Interviewer: Which surface of the target does the binder cover?

Designer: A mostly helical face of a UPF0033 domain-containing protein from Actinomycetes, where a hydrophobic patch lies beside several charged side chains. Every structure and binding outcome we discuss is computed, and none is measured.

Interviewer: The target sequence is: MGGRRAVTTVDARGLRCPAPVIRLARAAADAPPGTELTVLATDPAAVHDVPAWARMRGHEMVSATEQDGVHSLTVRTHA

The starting binder, a nanobody numbered sequentially along its chain, is: QVQLQESGGGLVQAGGSLRLSCAASGNISSFSIGGWYRQAPGKEREFVAGIFRSFTDYADSVKGRFTISRDNAKNTVYLQMNSLKPEDTAVYYCAADSKSRPYLYWGQGTQVTVSS

How do they meet?

Designer: In the binder's CDR2 loop, Phe52 and Phe55 cover the patch around target Val21, while Arg53 and Asp57 form salt bridges with target Asp49 and Arg57, respectively. In CDR3, Asp97 pairs with target Arg55. Framework residues Tyr37 and Phe47 meet the target around Met56 and Arg57. Each round mutates the binder from the parent, the best design so far.

Interviewer: What comes of Gly34 to Trp, in CDR1?

Designer: It is predicted to bind about as tightly, so the parent stays. Like glycine, the large ring only grazes target Met56. Binder Phe47 gains packing on Met56, but Leu104 loses its contacts and Tyr37 loses a hydrogen bond to the backbone of target Gly58.

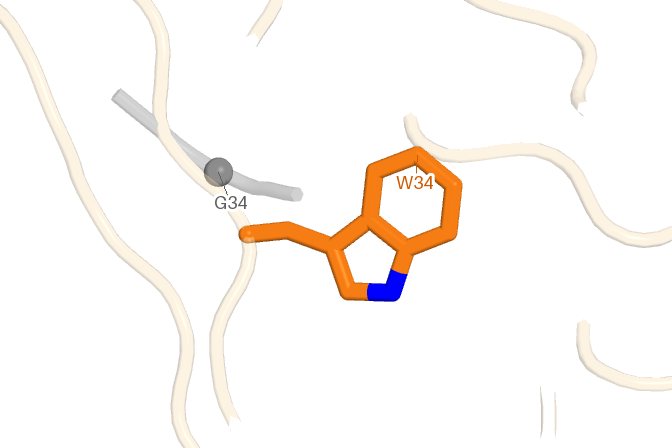
Gly34 to Trp, with the old side chain gray and the new one orange; target residues, blue in close-ups, are too distant to be drawn here. In every panel, a dashed line is a polar contact in that particular model; the text follows the consensus of the predictions, so the two can differ.

Interviewer: And Phe52 to Trp, Asp57 to Arg and Tyr103 to Gly together?

Designer: That variant is predicted to bind much more weakly, and has no reliable placement on the target. Arginine replaces a salt bridge with a like charge facing target Arg57, and tryptophan may crowd the patch, but the three effects can't be separated.

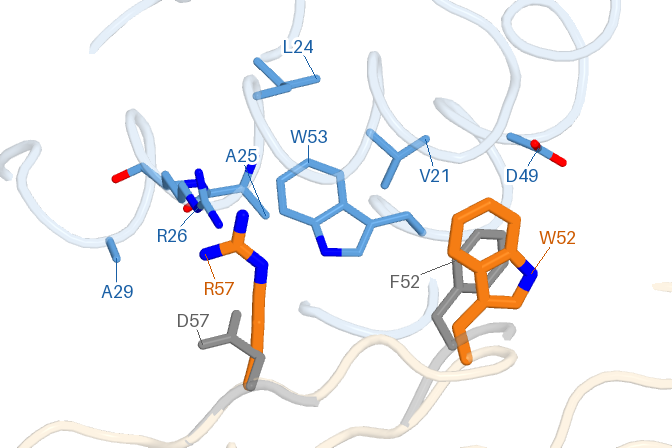
Phe52 to Trp and Asp57 to Arg, laid onto the parent's pose near target Val21, Asp49 and Trp53.

Interviewer: How about Arg53 to Ala, Pro102 to Leu and Leu104 to Asp?

Designer: Predicted binding is weaker, and the binder's position is uncertain. Alanine cannot keep the salt bridge to target Asp49 or the packing on Cys17, and aspartate puts a charge where leucine lay against target Arg55 and Met56. Either could contribute.

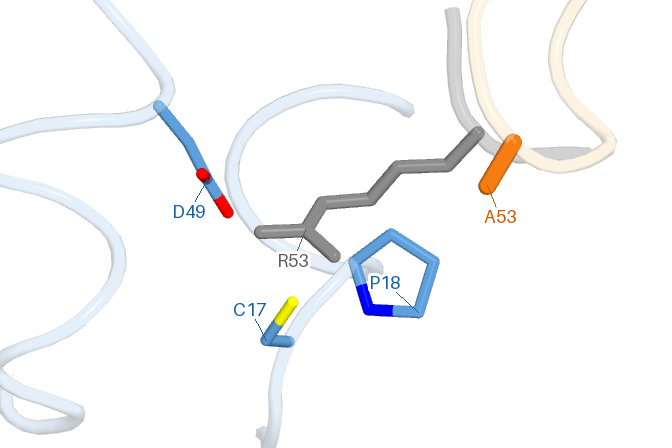
Arg53 to Ala, laid onto the parent's pose beside target Cys17, Pro18 and Asp49.

Interviewer: What does Pro102 to Leu do alone?

Designer: It leaves predicted binding about level, and isn't kept. Either residue just brushes target Arg55, while a few contacts elsewhere come and go. This suggests the previous round's loss came from the other mutations.

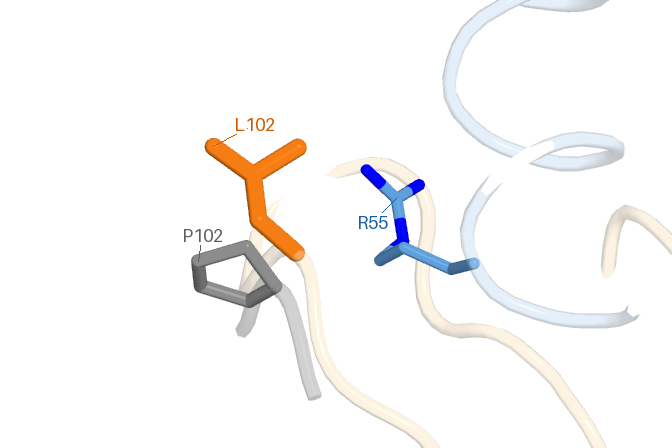
Pro102 to Leu, beside target Arg55.

Interviewer: What about Gly34 to Asn?

Designer: This one is predicted to bind more tightly and becomes the parent. Asparagine has no lasting target contact, and the shifts elsewhere match those seen with tryptophan, so the contacts don't explain the gain.

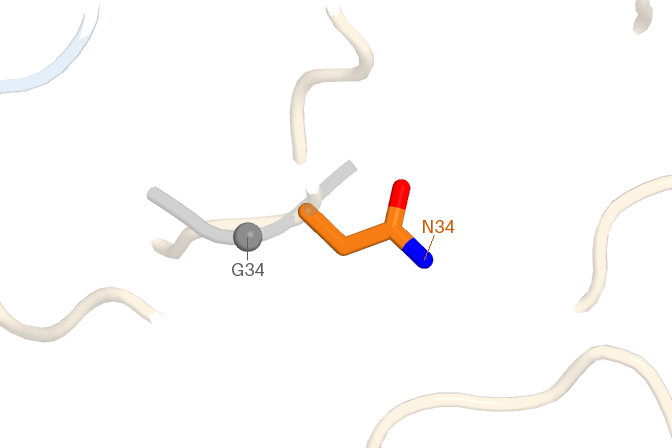
Gly34 to Asn, with no target residue near enough to be drawn.

Interviewer: Next come Gly50 to Ala, Asp57 to Met and Tyr103 to Pro.

Designer: Together they are predicted to bind much more weakly, with no dependable pose. Positions 50 and 103 hardly reach the target in the parent, though alanine and proline could strain their loops. The clearest chemical loss is the charge that paired with target Arg57.

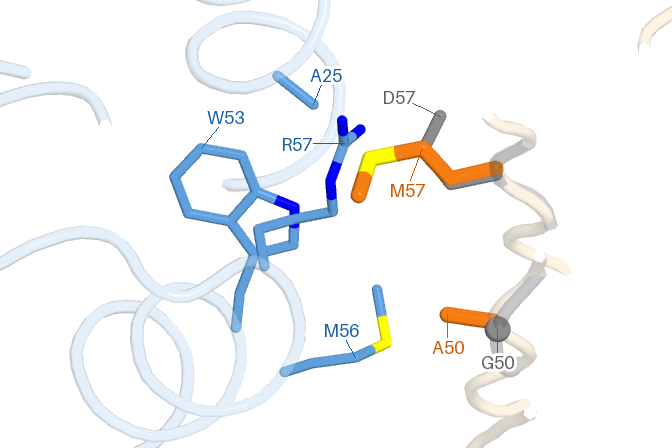
Asp57 to Met and Gly50 to Ala, laid onto the parent's pose near target Trp53, Met56 and Arg57.

Interviewer: And Tyr58 to Lys, in CDR2?

Designer: The model has it binding more weakly. Tyrosine skims target Arg57, and lysine makes no steady contact. A positive charge near that arginine may be unwelcome, though so little contact is lost that the cause is unclear.

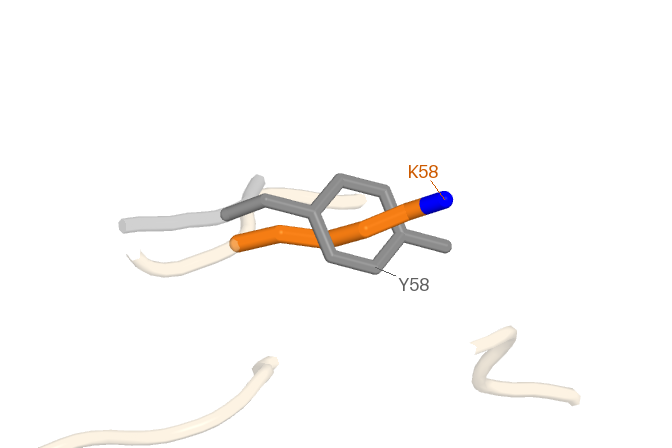
Tyr58 to Lys, with no target residue close enough to show.

Interviewer: What happens with Asp57 to Ser?

Designer: It is predicted to bind much more weakly, and no trustworthy pose emerges. Serine is polar but uncharged, so it cannot form the salt bridge to target Arg57. Arginine, methionine and serine all remove the negative charge, and this single mutation suggests that loss could suffice to explain all three rounds.

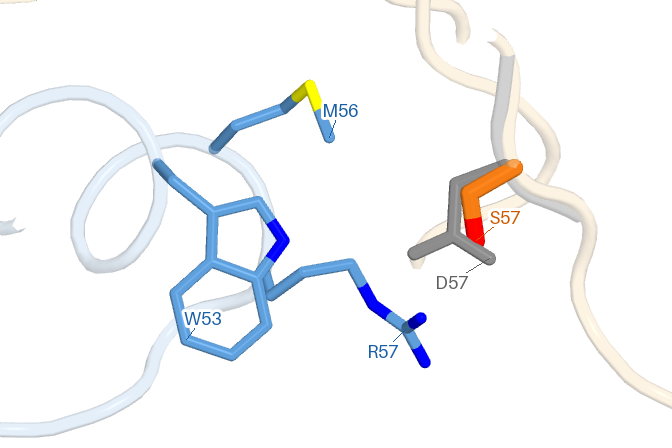
Asp57 to Ser, laid onto the parent's pose by target Trp53, Met56 and Arg57.

Interviewer: How does Ile51 to Pro fare?

Designer: Weaker binding is predicted, and the binder sits differently. Isoleucine grazes target Met56, whereas proline grazes Arg55. Proline restricts the backbone and lacks an amide hydrogen, so it may distort the start of CDR2.

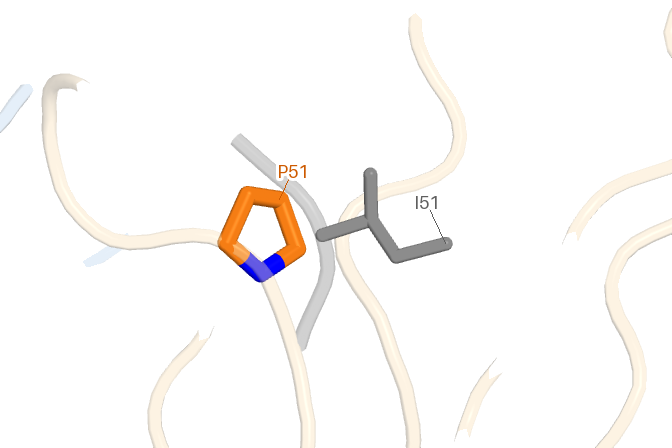
Ile51 to Pro, with the old binder laid onto the new pose and no target residue in drawing range.

Interviewer: And Phe52 to Leu?

Designer: It is predicted to bind much more tightly, and takes over as parent. In the outgoing parent, phenylalanine rests on target Asp49, Ala52 and Trp53; leucine rests on Val21 and Asp49. A smaller, branched hydrophobic side chain probably fits this space between helices better than a rigid ring.

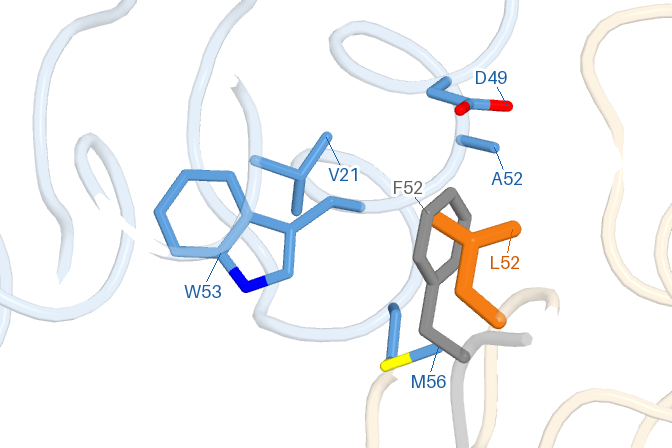
Phe52 to Leu, among target Val21, Asp49, Ala52, Trp53 and Met56.

Interviewer: What of Leu52 to Lys, Arg53 to Asn and Pro102 to Tyr?

Designer: The prediction is much weaker binding, without a settled pose. Lysine brings a charge to the hydrophobic spot by target Val21, and asparagine gives up the salt bridge to Asp49. Both are plausible causes, though neither is isolated.

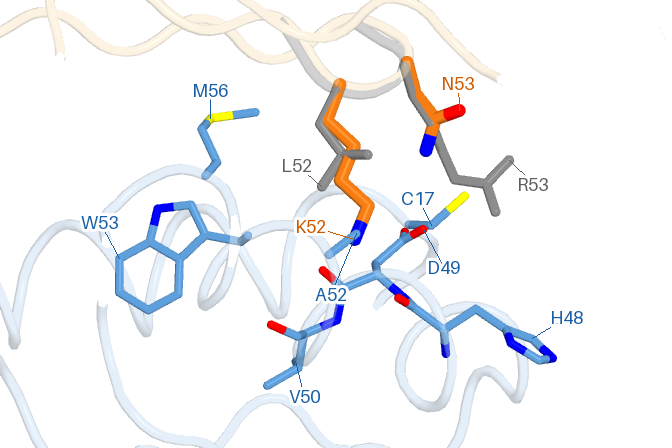
Leu52 to Lys and Arg53 to Asn, laid onto the parent's pose near target Cys17, Asp49 and Trp53.

Interviewer: And Pro102 to Phe?

Designer: Predicted binding hardly moves, so the parent stands. The ring lies against target Arg55, which proline only brushed, but an added contact need not add affinity.

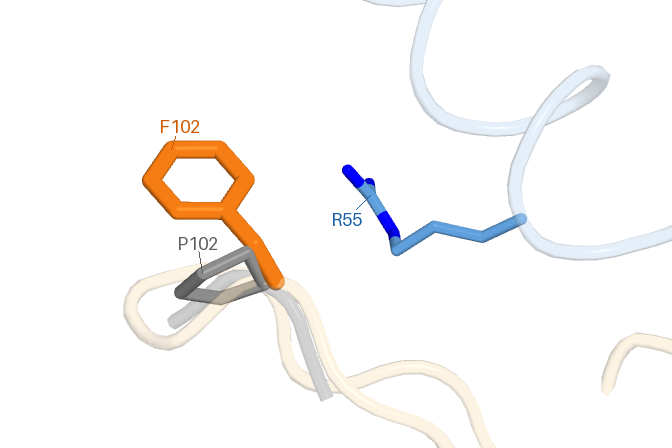
Pro102 to Phe, next to target Arg55.

Interviewer: What about Asp97 to Tyr?

Designer: It is expected to bind more weakly. Tyrosine packs against target Ala52 and Arg55, but the salt bridge to that arginine is gone. Packing seems a poor substitute for the charge pair.

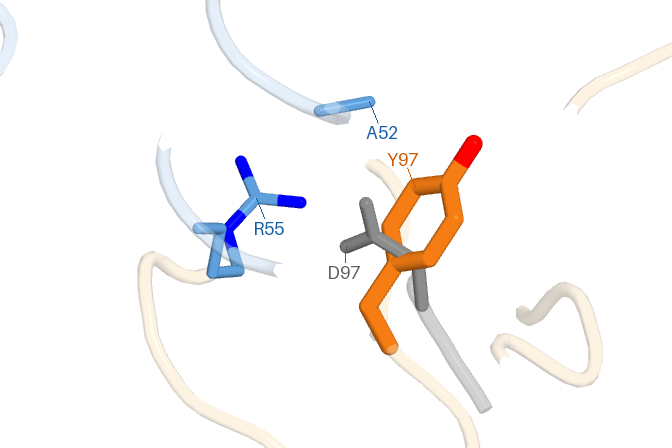
Asp97 to Tyr, with target Ala52 and Arg55.

Interviewer: How does Ile51 to Glu turn out?

Designer: It is predicted to bind much as the parent does, and isn't carried forward. Glutamate also just grazes target Met56, while binder Tyr37 and Leu104 gain some packing. Since this position tolerates a charge, proline's effect more likely came through the backbone.

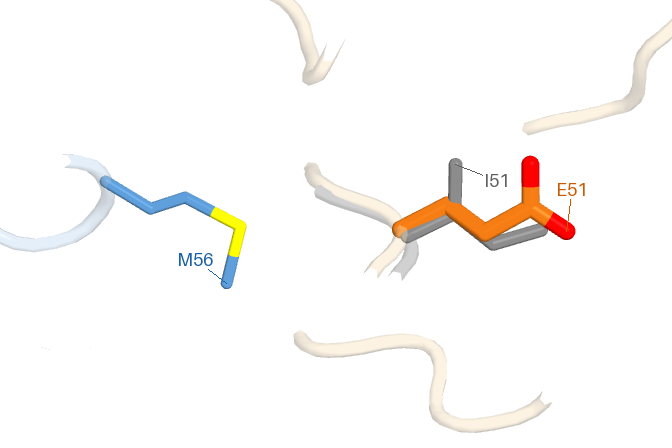
Ile51 to Glu, near target Met56.

Interviewer: Now Lys99 to Arg, Pro102 to Lys and Tyr103 to Arg, all in CDR3?

Designer: The trio is predicted to bind more tightly and becomes the parent. Arg99 packs on target His48, where lysine had no steady contact, and Lys102 lies against target Arg55. Arg103 stays marginal, and binder Arg53 loses its packing on target Cys17. The long side chains may help through reach, as no new salt bridge appears, but none can be credited alone.

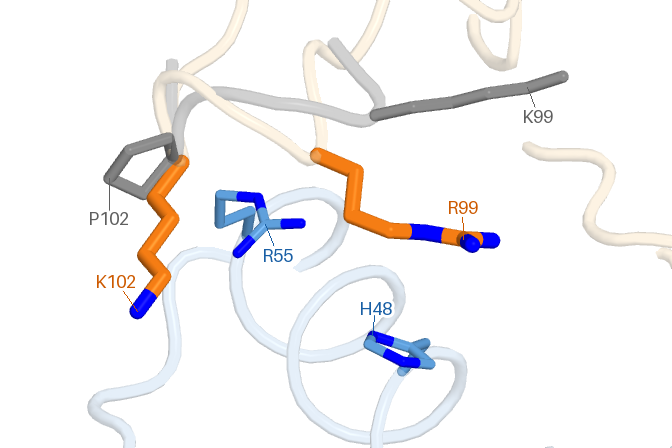
Pro102 to Lys and Lys99 to Arg, with target His48 and Arg55.

Interviewer: And Asp97 to Asn?

Designer: Binding is predicted to be weaker. Asparagine hydrogen-bonds to target Arg55 and to the backbone of Ala52, on which it also packs, but the salt bridge goes, as does binder Lys102's packing. With nearly aspartate's shape, it points to charge as what matters, just as tyrosine did.

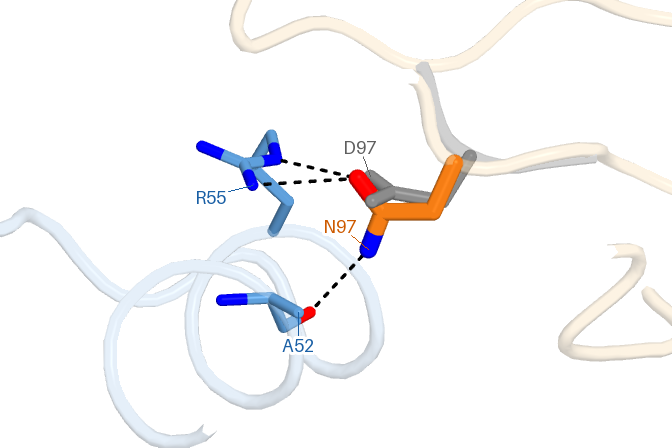
Asp97 to Asn, beside target Ala52 and Arg55.

Interviewer: What does Ile28 to Thr do, in CDR1?

Designer: It makes no real difference to predicted binding, and the parent stays. Neither side chain holds a contact with the target.

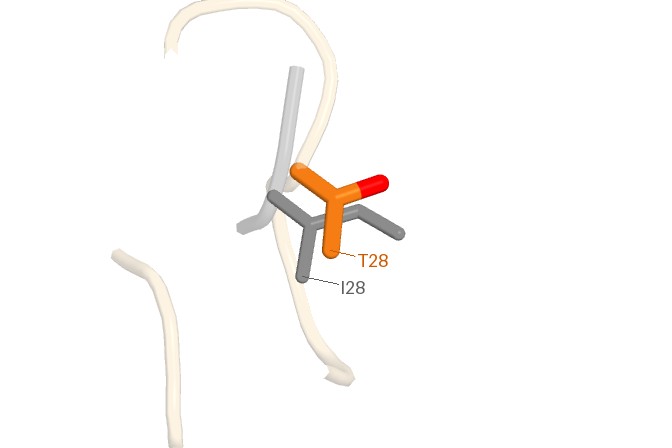
Ile28 to Thr, with no target residue near enough to appear.

Interviewer: Which design comes out best overall?

Designer: The one carrying Gly34 to Asn, Phe52 to Leu, Lys99 to Arg, Pro102 to Lys and Tyr103 to Arg. It is predicted to bind much more tightly than the start, with a confidently modelled interface.

Its sequence is: QVQLQESGGGLVQAGGSLRLSCAASGNISSFSINGWYRQAPGKEREFVAGILRSFTDYADSVKGRFTISRDNAKNTVYLQMNSLKPEDTAVYYCAADSRSRKRLYWGQGTQVTVSS

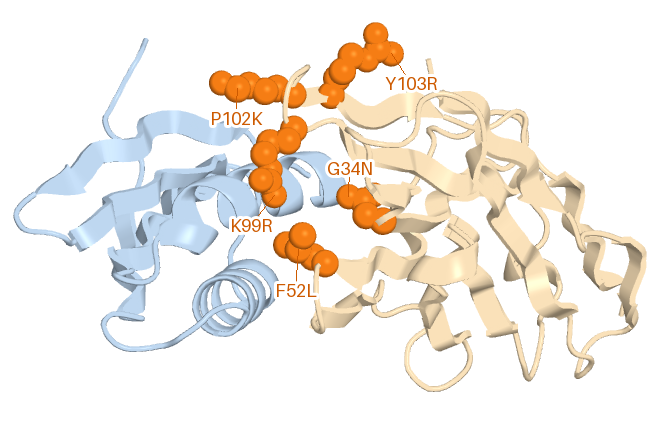
The final complex, with the target pale blue, the binder pale orange and side chains that differ from the start as orange spheres.

Interviewer: So what does this target want from a binder?

Designer: The predictions favor negative charges at binder positions 57 and 97, facing target Arg57 and Arg55, and a medium-sized hydrophobic side chain, leucine, at 52, against target Val21, Asp49 and Trp53. Binder Arg53 pairs with target Asp49 and looks worth keeping, though it changes only alongside other mutations. Binder Phe55 covers target Pro18, Val21, Ile22 and Ala25, while Tyr37 and Phe47 hold the region around target Met56; those three are never varied. The predictions also favor asparagine at binder position 34, for unclear reasons, and the long basic side chains at 99, 102 and 103 as a set. They argue against proline at 51, lysine at 58, and trading either aspartate's salt bridge for neutral packing or hydrogen bonds.